# Fitting a β-sheet to the helices of a DUF4142 protein

How can a small protein cover a nonpolar patch while accommodating the charges around it? That is the problem posed by the DUF4142 domain-containing protein of Vulgatibacter incomptus. Its helices present methionine, isoleucine, valine and phenylalanine side chains among acidic, basic and other polar ones. A partner must fit the greasy surface without stripping water from charges it cannot pair.

Target sequence: MATSAFAQGGAPSNQPTRPSQPGQTAPGGKQGMQQHAAKGGSAMEATKHVAVINAGLRDASTNADMLSQISANASSYDREHGEVFLKNMNDAVAEAETHLGHLQPMATTAAEKQQLRELSQHLTTSKTTLQQMSSQLNDPKATHDSAMKVNQEFKASMAPLKQYAQEANVKIKVG

Starting binder sequence: MIERYLKIREIGDHKVAHFRYGDLVIMIFIKKGSDEAHAYFFDEKSKLFARIEVSREQAESIIEELKELLE

The binder has 71 residues and faces these helices with a five-stranded sheet. Each round mutates the template, meaning the best design so far, and is compared with it. All structures and binding effects here are computed, and none is measured.

## Round 1: Met27→Val/Phe42→Arg

What happens when binder Met27 on strand 3 becomes valine and Phe42 on strand 4 becomes arginine?

Result: The design is predicted to bind far more weakly, so both mutations are dropped. Met27 lies against target Met66 and Phe85, and Phe42 against target Met66 and Ile70. The mutant docks differently: Val27 meets target Val84, while Arg42 rests on Lys87, hydrogen-bonds to Asn88 and pairs with Asp91. These polar contacts probably cannot replace the nonpolar cover over target Met66, though the two mutations cannot be judged separately.

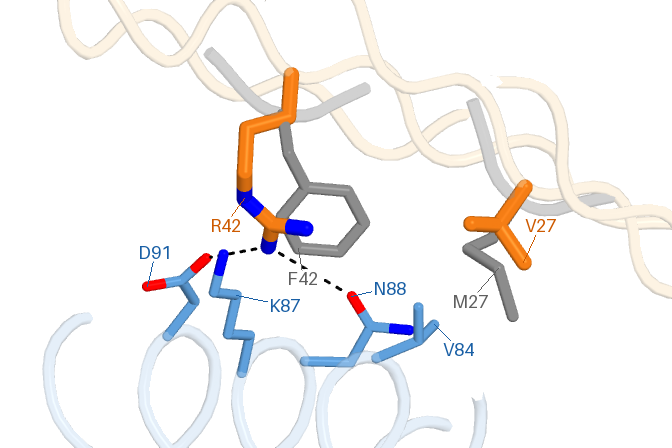
Phe42→Arg/Met27→Val near target Val84, Lys87, Asn88 and Asp91, with the old binder overlaid on the new pose, old side chains in gray, new ones in orange and target residues in blue. The close-ups each come from a single predicted structure, whose polar contacts are dashed; some don't hold up in repeat predictions, and the text doesn't count them.

## Round 2: Lys15→Tyr

What does an aromatic ring do in place of binder Lys15 on strand 2?

Result: Predicted affinity is about the same, and the template stays. Neither side chain makes lasting contact with the target. Elsewhere, binder Lys7 loses its salt bridge to target Asp59 at no evident cost.

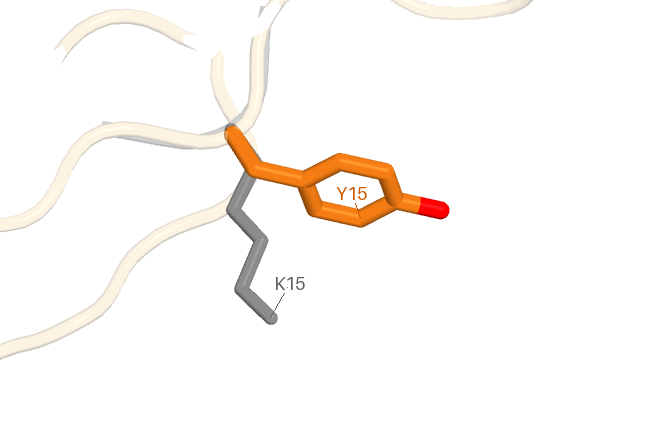
Lys15→Tyr, with no target residue near enough to draw.

## Round 3: Arg9→Met/Leu48→Phe

How does the binder fare with methionine for Arg9 on strand 1 and phenylalanine for Leu48 on strand 5?

Result: It ranks about level with the template, and neither mutation is kept. Arg9 hydrogen-bonds to target Asn88 and pairs with Asp91, but also sits near the like charge of Lys87. Met9 only grazes Asn88, shedding attraction and repulsion together.

Phe48 keeps the backbone hydrogen bond to target Gln69 and leans on Gln69 and Ser76, where leucine leans on Ile70. Binder Arg51 also gains a salt bridge to target Asp78. Gains and losses may cancel.

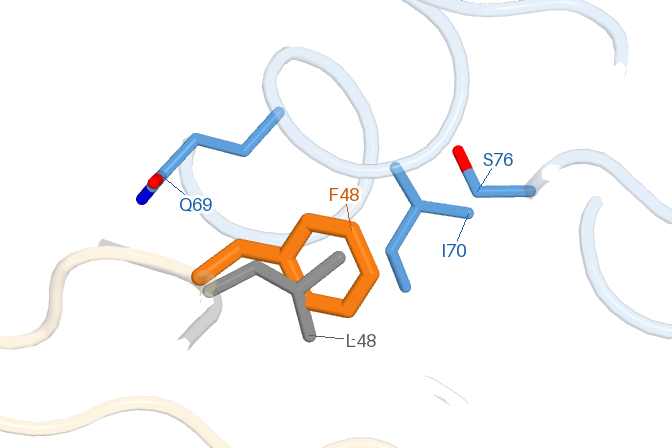
Leu48→Phe beside target Gln69, Ile70 and Ser76.

## Round 4: Phe29→Val

What follows if binder Phe29, on strand 3, becomes the compact, branched valine?

Result: Predicted affinity is far lower, and the template stands. The phenylalanine ring spans target His81, Val84 and Phe85, whereas the valine mutant finds no reliable docking position. Valine suits a β-strand, but is probably too small to fill this space.

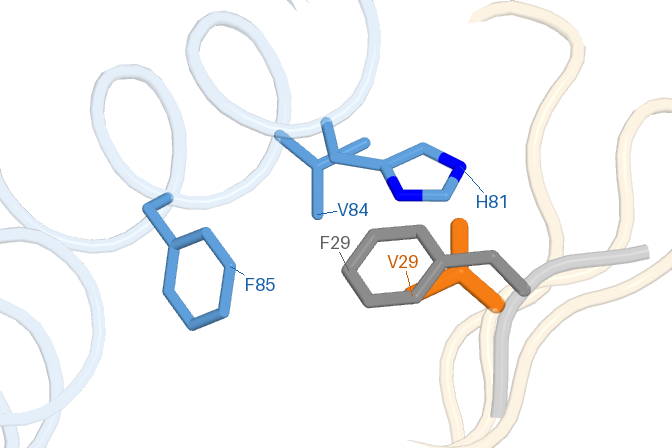
Phe29→Val with target His81, Val84 and Phe85.

## Round 5: Phe29→Asn

How does a polar amide compare at the same binder position?

Result: This design ranks far worse and is set aside. No trustworthy complex emerges. Asparagine lacks the ring's broad face, and would presumably bring a water-loving group up against target Val84 and Phe85.

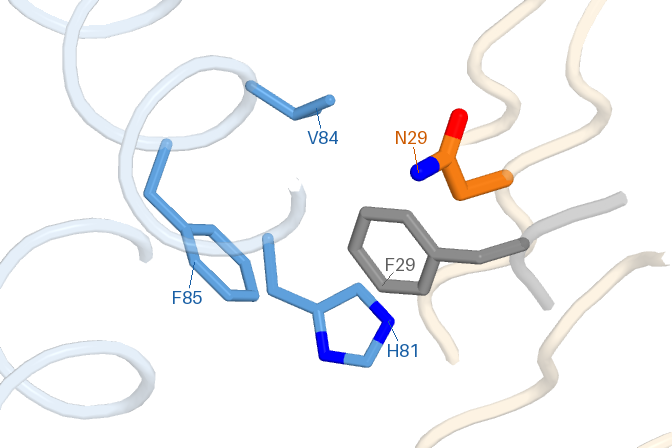
Phe29→Asn with target His81, Val84 and Phe85.

## Round 6: Phe29→Thr

And what of threonine, which combines branching with a hydroxyl, for binder Phe29?

Result: The mutant is predicted to bind far more weakly, so phenylalanine remains. Its placement on the target is again uncertain. Since polar and nonpolar replacements fare alike, the likely common cause is loss of the ring's bulk and shape.

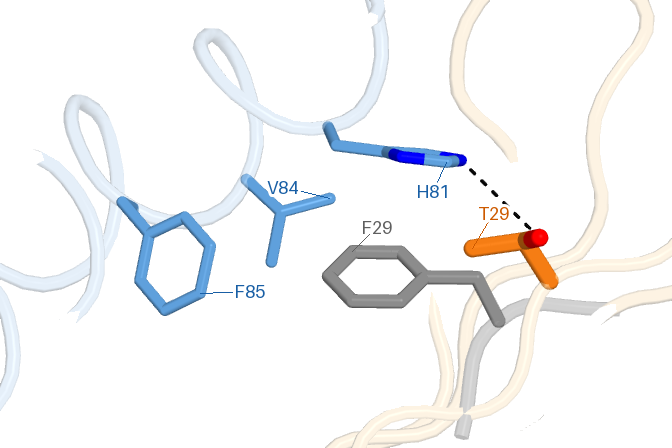
Phe29→Thr with target His81, Val84 and Phe85.

## Round 7: Lys31→Ser

What is the effect of shortening binder Lys31, further along strand 3, to serine?

Result: Predicted affinity hardly changes, and the template is retained. Lysine forms a salt bridge with target Glu80, while serine has no persistent partner. Such a pair may be worth little because water solvates both charges well when they are apart.

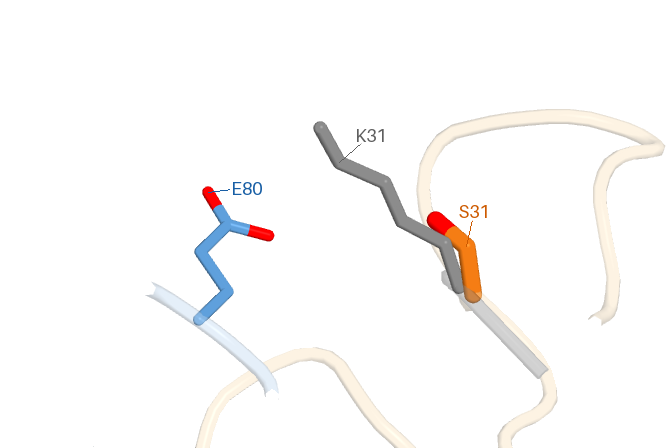
Lys31→Ser near target Glu80.

## Round 8: Val25→Pro

How does proline behave in place of binder Val25 on strand 3?

Result: The design ranks far worse and is discarded. Both residues merely brush target Met66. Elsewhere, binder His18 settles against that methionine, but Ser46 leaves target Asp65, and Leu48 loses its backbone hydrogen bond to target Gln69. Proline lacks a backbone NH and restricts the chain's angles, so it may distort the sheet that positions other side chains.

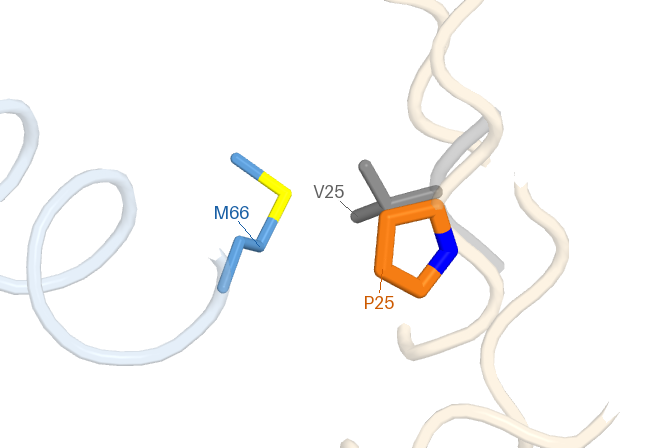
Val25→Pro beside target Met66.

## Round 9: His38→Ile

What comes of exchanging binder His38 on strand 4 for isoleucine?

Result: The design is predicted to bind more tightly and becomes the template. Both side chains rest against target His81, so the contacts alone do not explain the gain. Isoleucine may cost less to bury than a polar imidazole, and its preference for strands may steady the sheet.

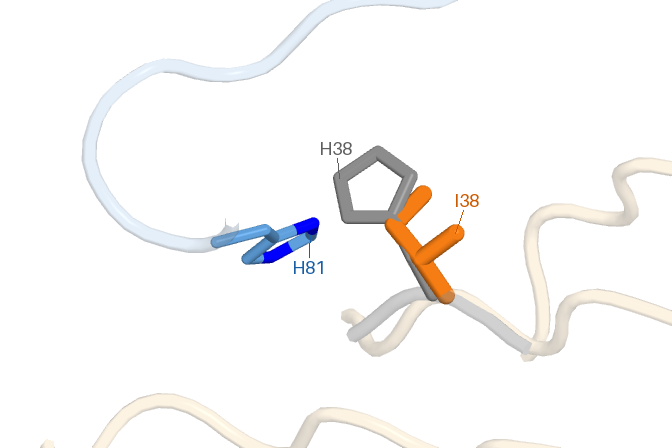
His38→Ile against target His81.

## Round 10: Phe29→Ile

With Ile38 in place, how does isoleucine serve for binder Phe29?

Result: Predicted affinity is far lower, and the mutation is dropped. Ile29 still meets target His81 and Val84 but no longer reaches Phe85. Binder Leu48 and Arg51 also let go of target Ile70 and Ser76. New hydrogen bonds, from binder His14 to target Glu80 and binder Arg20 to target Thr62, do not compensate. Even a sizeable aliphatic group seems unable to supply the ring's reach.

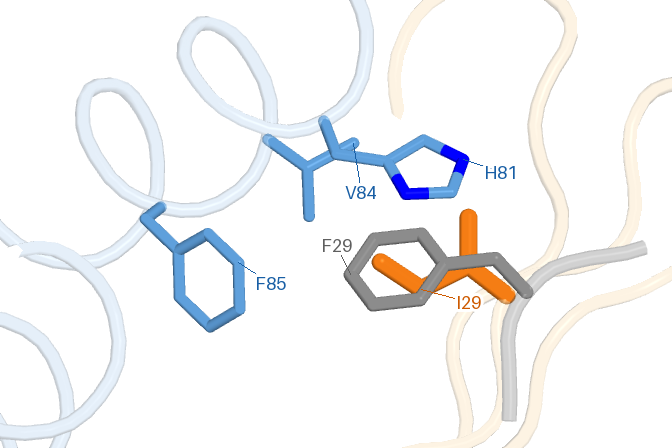
Phe29→Ile with target His81, Val84 and Phe85.

## Round 11: Lys15→Tyr/Phe29→Ile

What happens when these mutations on binder strands 2 and 3 are combined?

Result: The pair ranks far worse, leaving the template unchanged. Tyr15 stays clear of the target, and Ile29 again touches target His81 and Val84 without Phe85. Binder Arg9 is no longer near the like charge of target Lys87, to no evident benefit. Phe29→Ile alone produces a large drop, making it the likely cause here.

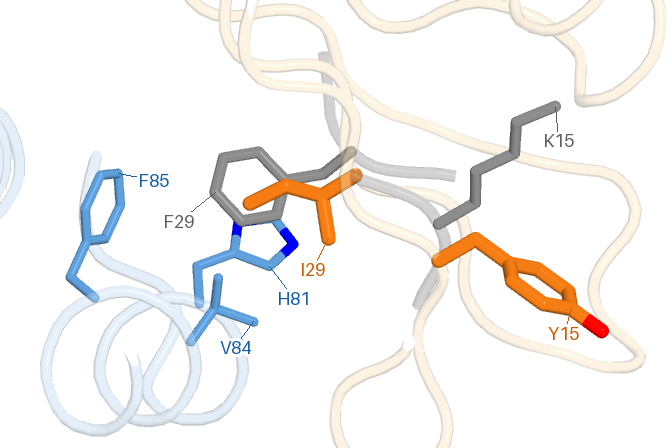
Phe29→Ile/Lys15→Tyr, shown with target His81, Val84 and Phe85.

## Round 12: Glu3→Gln/Arg51→Gln

What if neutral glutamine replaces both binder Glu3, in the N-terminal loop, and Arg51, on strand 5?

Result: The design is predicted to bind more weakly and is not kept. Glu3 forms a salt bridge with target Arg58, which Gln3 only skims. Gln51 lies against target Ser76, as arginine does. The lost ion pair is the most visible change, but either mutation could be responsible.

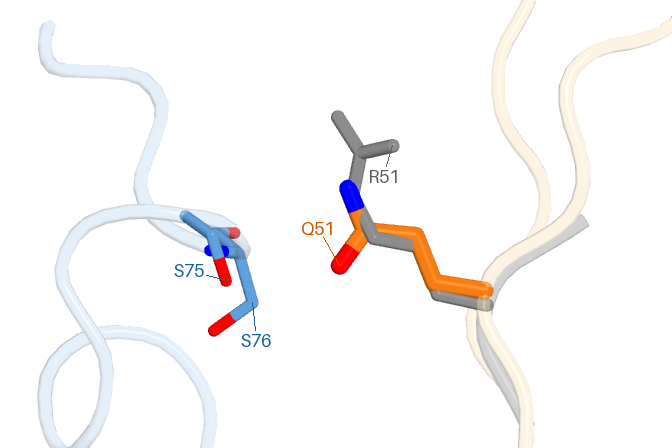
Arg51→Gln near target Ser75 and Ser76.

## Round 13: Arg51→Ser

How does serine alone compare with binder Arg51?

Result: Predicted affinity is far lower, so arginine stays. Ser51 loses touch with target Ser76, and binder Ile38 comes away from target His81. A long side chain here may both reach the target and support the neighboring strand. That would fit the milder decline in the glutamine design, which keeps those contacts.

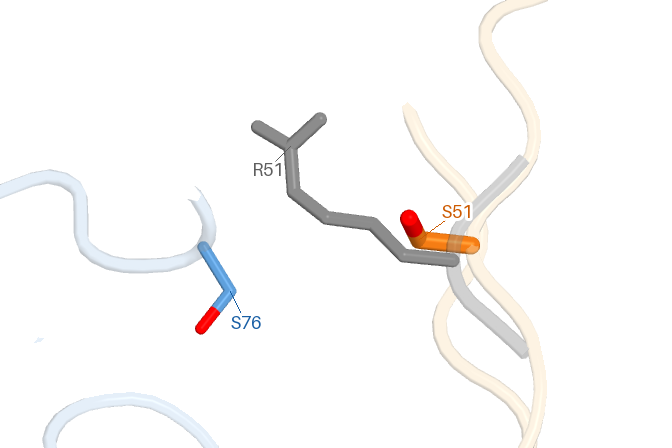
Arg51→Ser near target Ser76.

## Round 14: His18→Asn/Leu48→Lys

What is the outcome of asparagine for binder His18 on strand 2, together with lysine for Leu48 on strand 5?

Result: The design ranks better, and both mutations enter the template. His18 lightly touches target Asp59, Thr62 and Met66, whereas Asn18 grazes Asn88. Lys48 gives up leucine's backbone hydrogen bond to target Gln69 and its contact with Ile70, and finds no regular partner.

The binder shifts on the helices. Its Tyr5 now hydrogen-bonds to target Asp59, and its His14 rests on and hydrogen-bonds to target His81. Meanwhile, binder Lys7, Phe42 and Ser46 release target Asp59, Ile70 and Asp65, respectively. The gain may come from this reseating, and neither mutation can be credited alone.

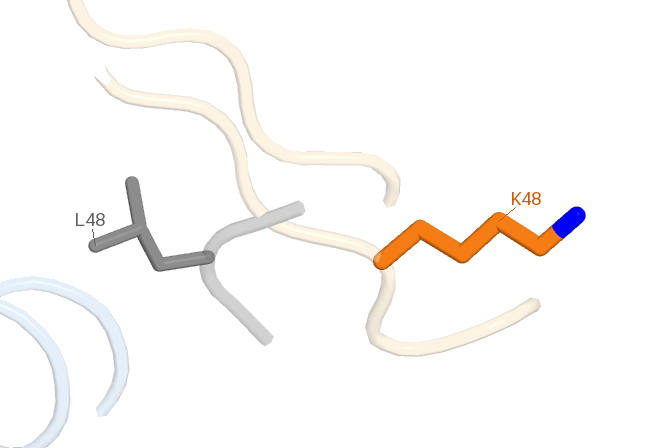
Leu48→Lys, with the old binder overlaid on the new pose and no target residue near enough to draw.

## Round 15: Glu3→Asp

What does shortening binder Glu3 by one methylene do?

Result: The mutant ranks about the same and is not adopted. Glu3 pairs with target Arg58 but also lies near the like charge of Asp59. Asp3 keeps only a glancing contact with Arg58, while binder Ile2 comes to rest on target Ala55. Reduced repulsion and this new packing may offset the lost salt bridge.

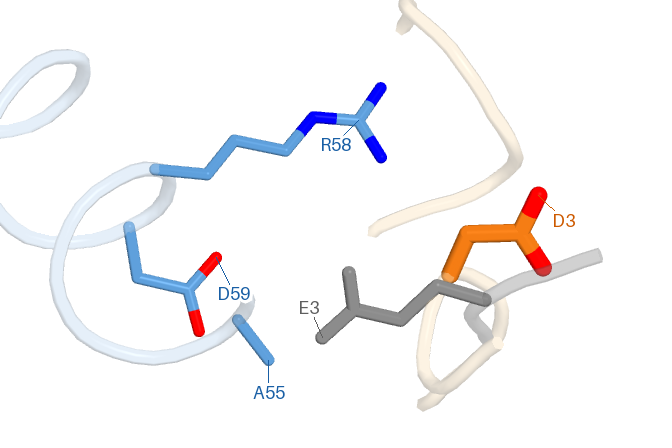
Glu3→Asp near target Ala55, Arg58 and Asp59.

## Round 16: Lys15→Tyr

How does tyrosine at binder position 15 fare now that the binder sits differently?

Result: Predicted affinity is essentially unchanged, and lysine stays. Neither residue engages the target. Strand side chains alternate between faces, so with binder His14 and Val16 toward the target, position 15 presumably points away.

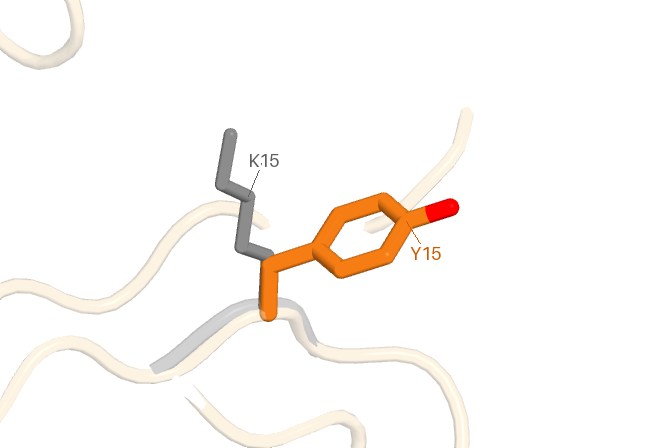
Lys15→Tyr, with no target residue within drawing range.

## Round 17: Met1→Glu

What happens with an acidic side chain in place of Met1, at the binder's N-terminus?

Result: It is predicted to bind about as tightly as the template, which is retained. Neither methionine nor glutamate holds a contact with the target, so the added charge probably just faces water.

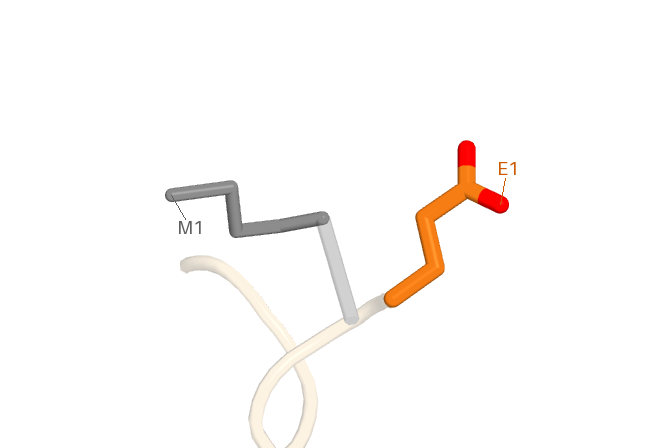
Met1→Glu, with the old binder overlaid on the new pose and no target residue nearby to draw.

## Round 18: Arg20→Ile

How does the design respond when binder Arg20, on strand 2, becomes isoleucine?

Result: It ranks far worse, and arginine is kept. Arg20 pairs with target Asp59, hydrogen-bonds to Thr62 and lies along Arg58 despite their like charges. Ile20 only rests on Thr62. Binder Asp23 also loses its salt bridge to target Arg58, and binder His14 its hydrogen bond to target His81. Although binder Arg9 takes up target Asp59, Arg20 appears to organize a polar network that a nonpolar side chain cannot sustain.

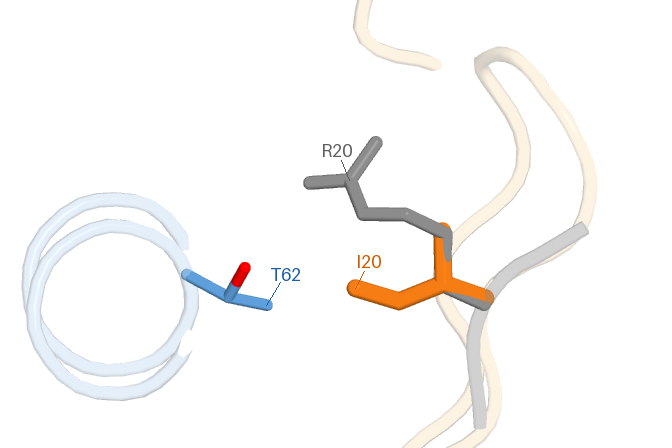
Arg20→Ile beside target Thr62, with the old binder overlaid on the new pose.

## The resulting design

The best design is the template from round 14, carrying His18→Asn/His38→Ile/Leu48→Lys. It ranks better than the starting binder, and its interface is predicted with confidence.

Final binder sequence: MIERYLKIREIGDHKVANFRYGDLVIMIFIKKGSDEAIAYFFDEKSKKFARIEVSREQAESIIEELKELLE

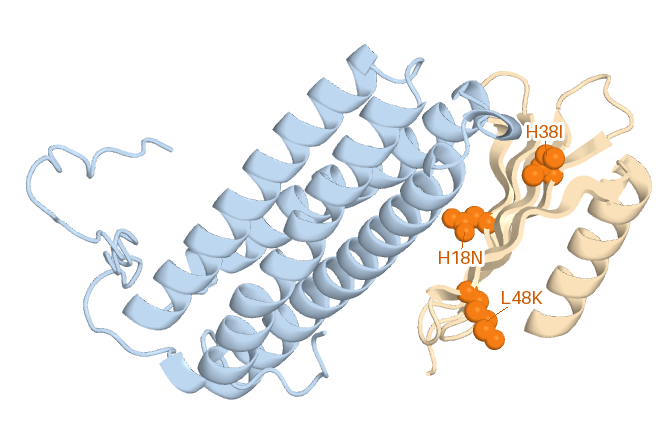
The whole final complex, with the target in pale blue, the binder in pale orange and side chains that differ from the start as orange spheres.

## What this target wants from a binder

The predictions favor broad nonpolar cover at the center. Binder Phe29 spans target His81, Val84 and Phe85, and every smaller replacement tried ranks far worse. Binder Met27 and Phe42 cover target Met66, though they are tested only together, while binder Tyr40 and Phe49 contact target Ile70. Against target His81, isoleucine is preferred to histidine at binder position 38.

At the edges, the predictions favor long polar side chains: binder Arg20 for target Asp59 and Thr62, and binder Arg51 for target Ser76. Binder Asn18 and Lys48 are favored as a pair, perhaps through how they seat the sheet. Binder positions 1, 15 and 31 tolerate the changes tried, as does aspartate at position 3, so a salt bridge need not mean higher predicted affinity.

The changes to avoid, by these predictions, are shrinking binder Phe29, trading Met27 and Phe42 together for valine and arginine, putting proline at strand position 25, making Arg20 nonpolar and cutting Arg51 back to serine.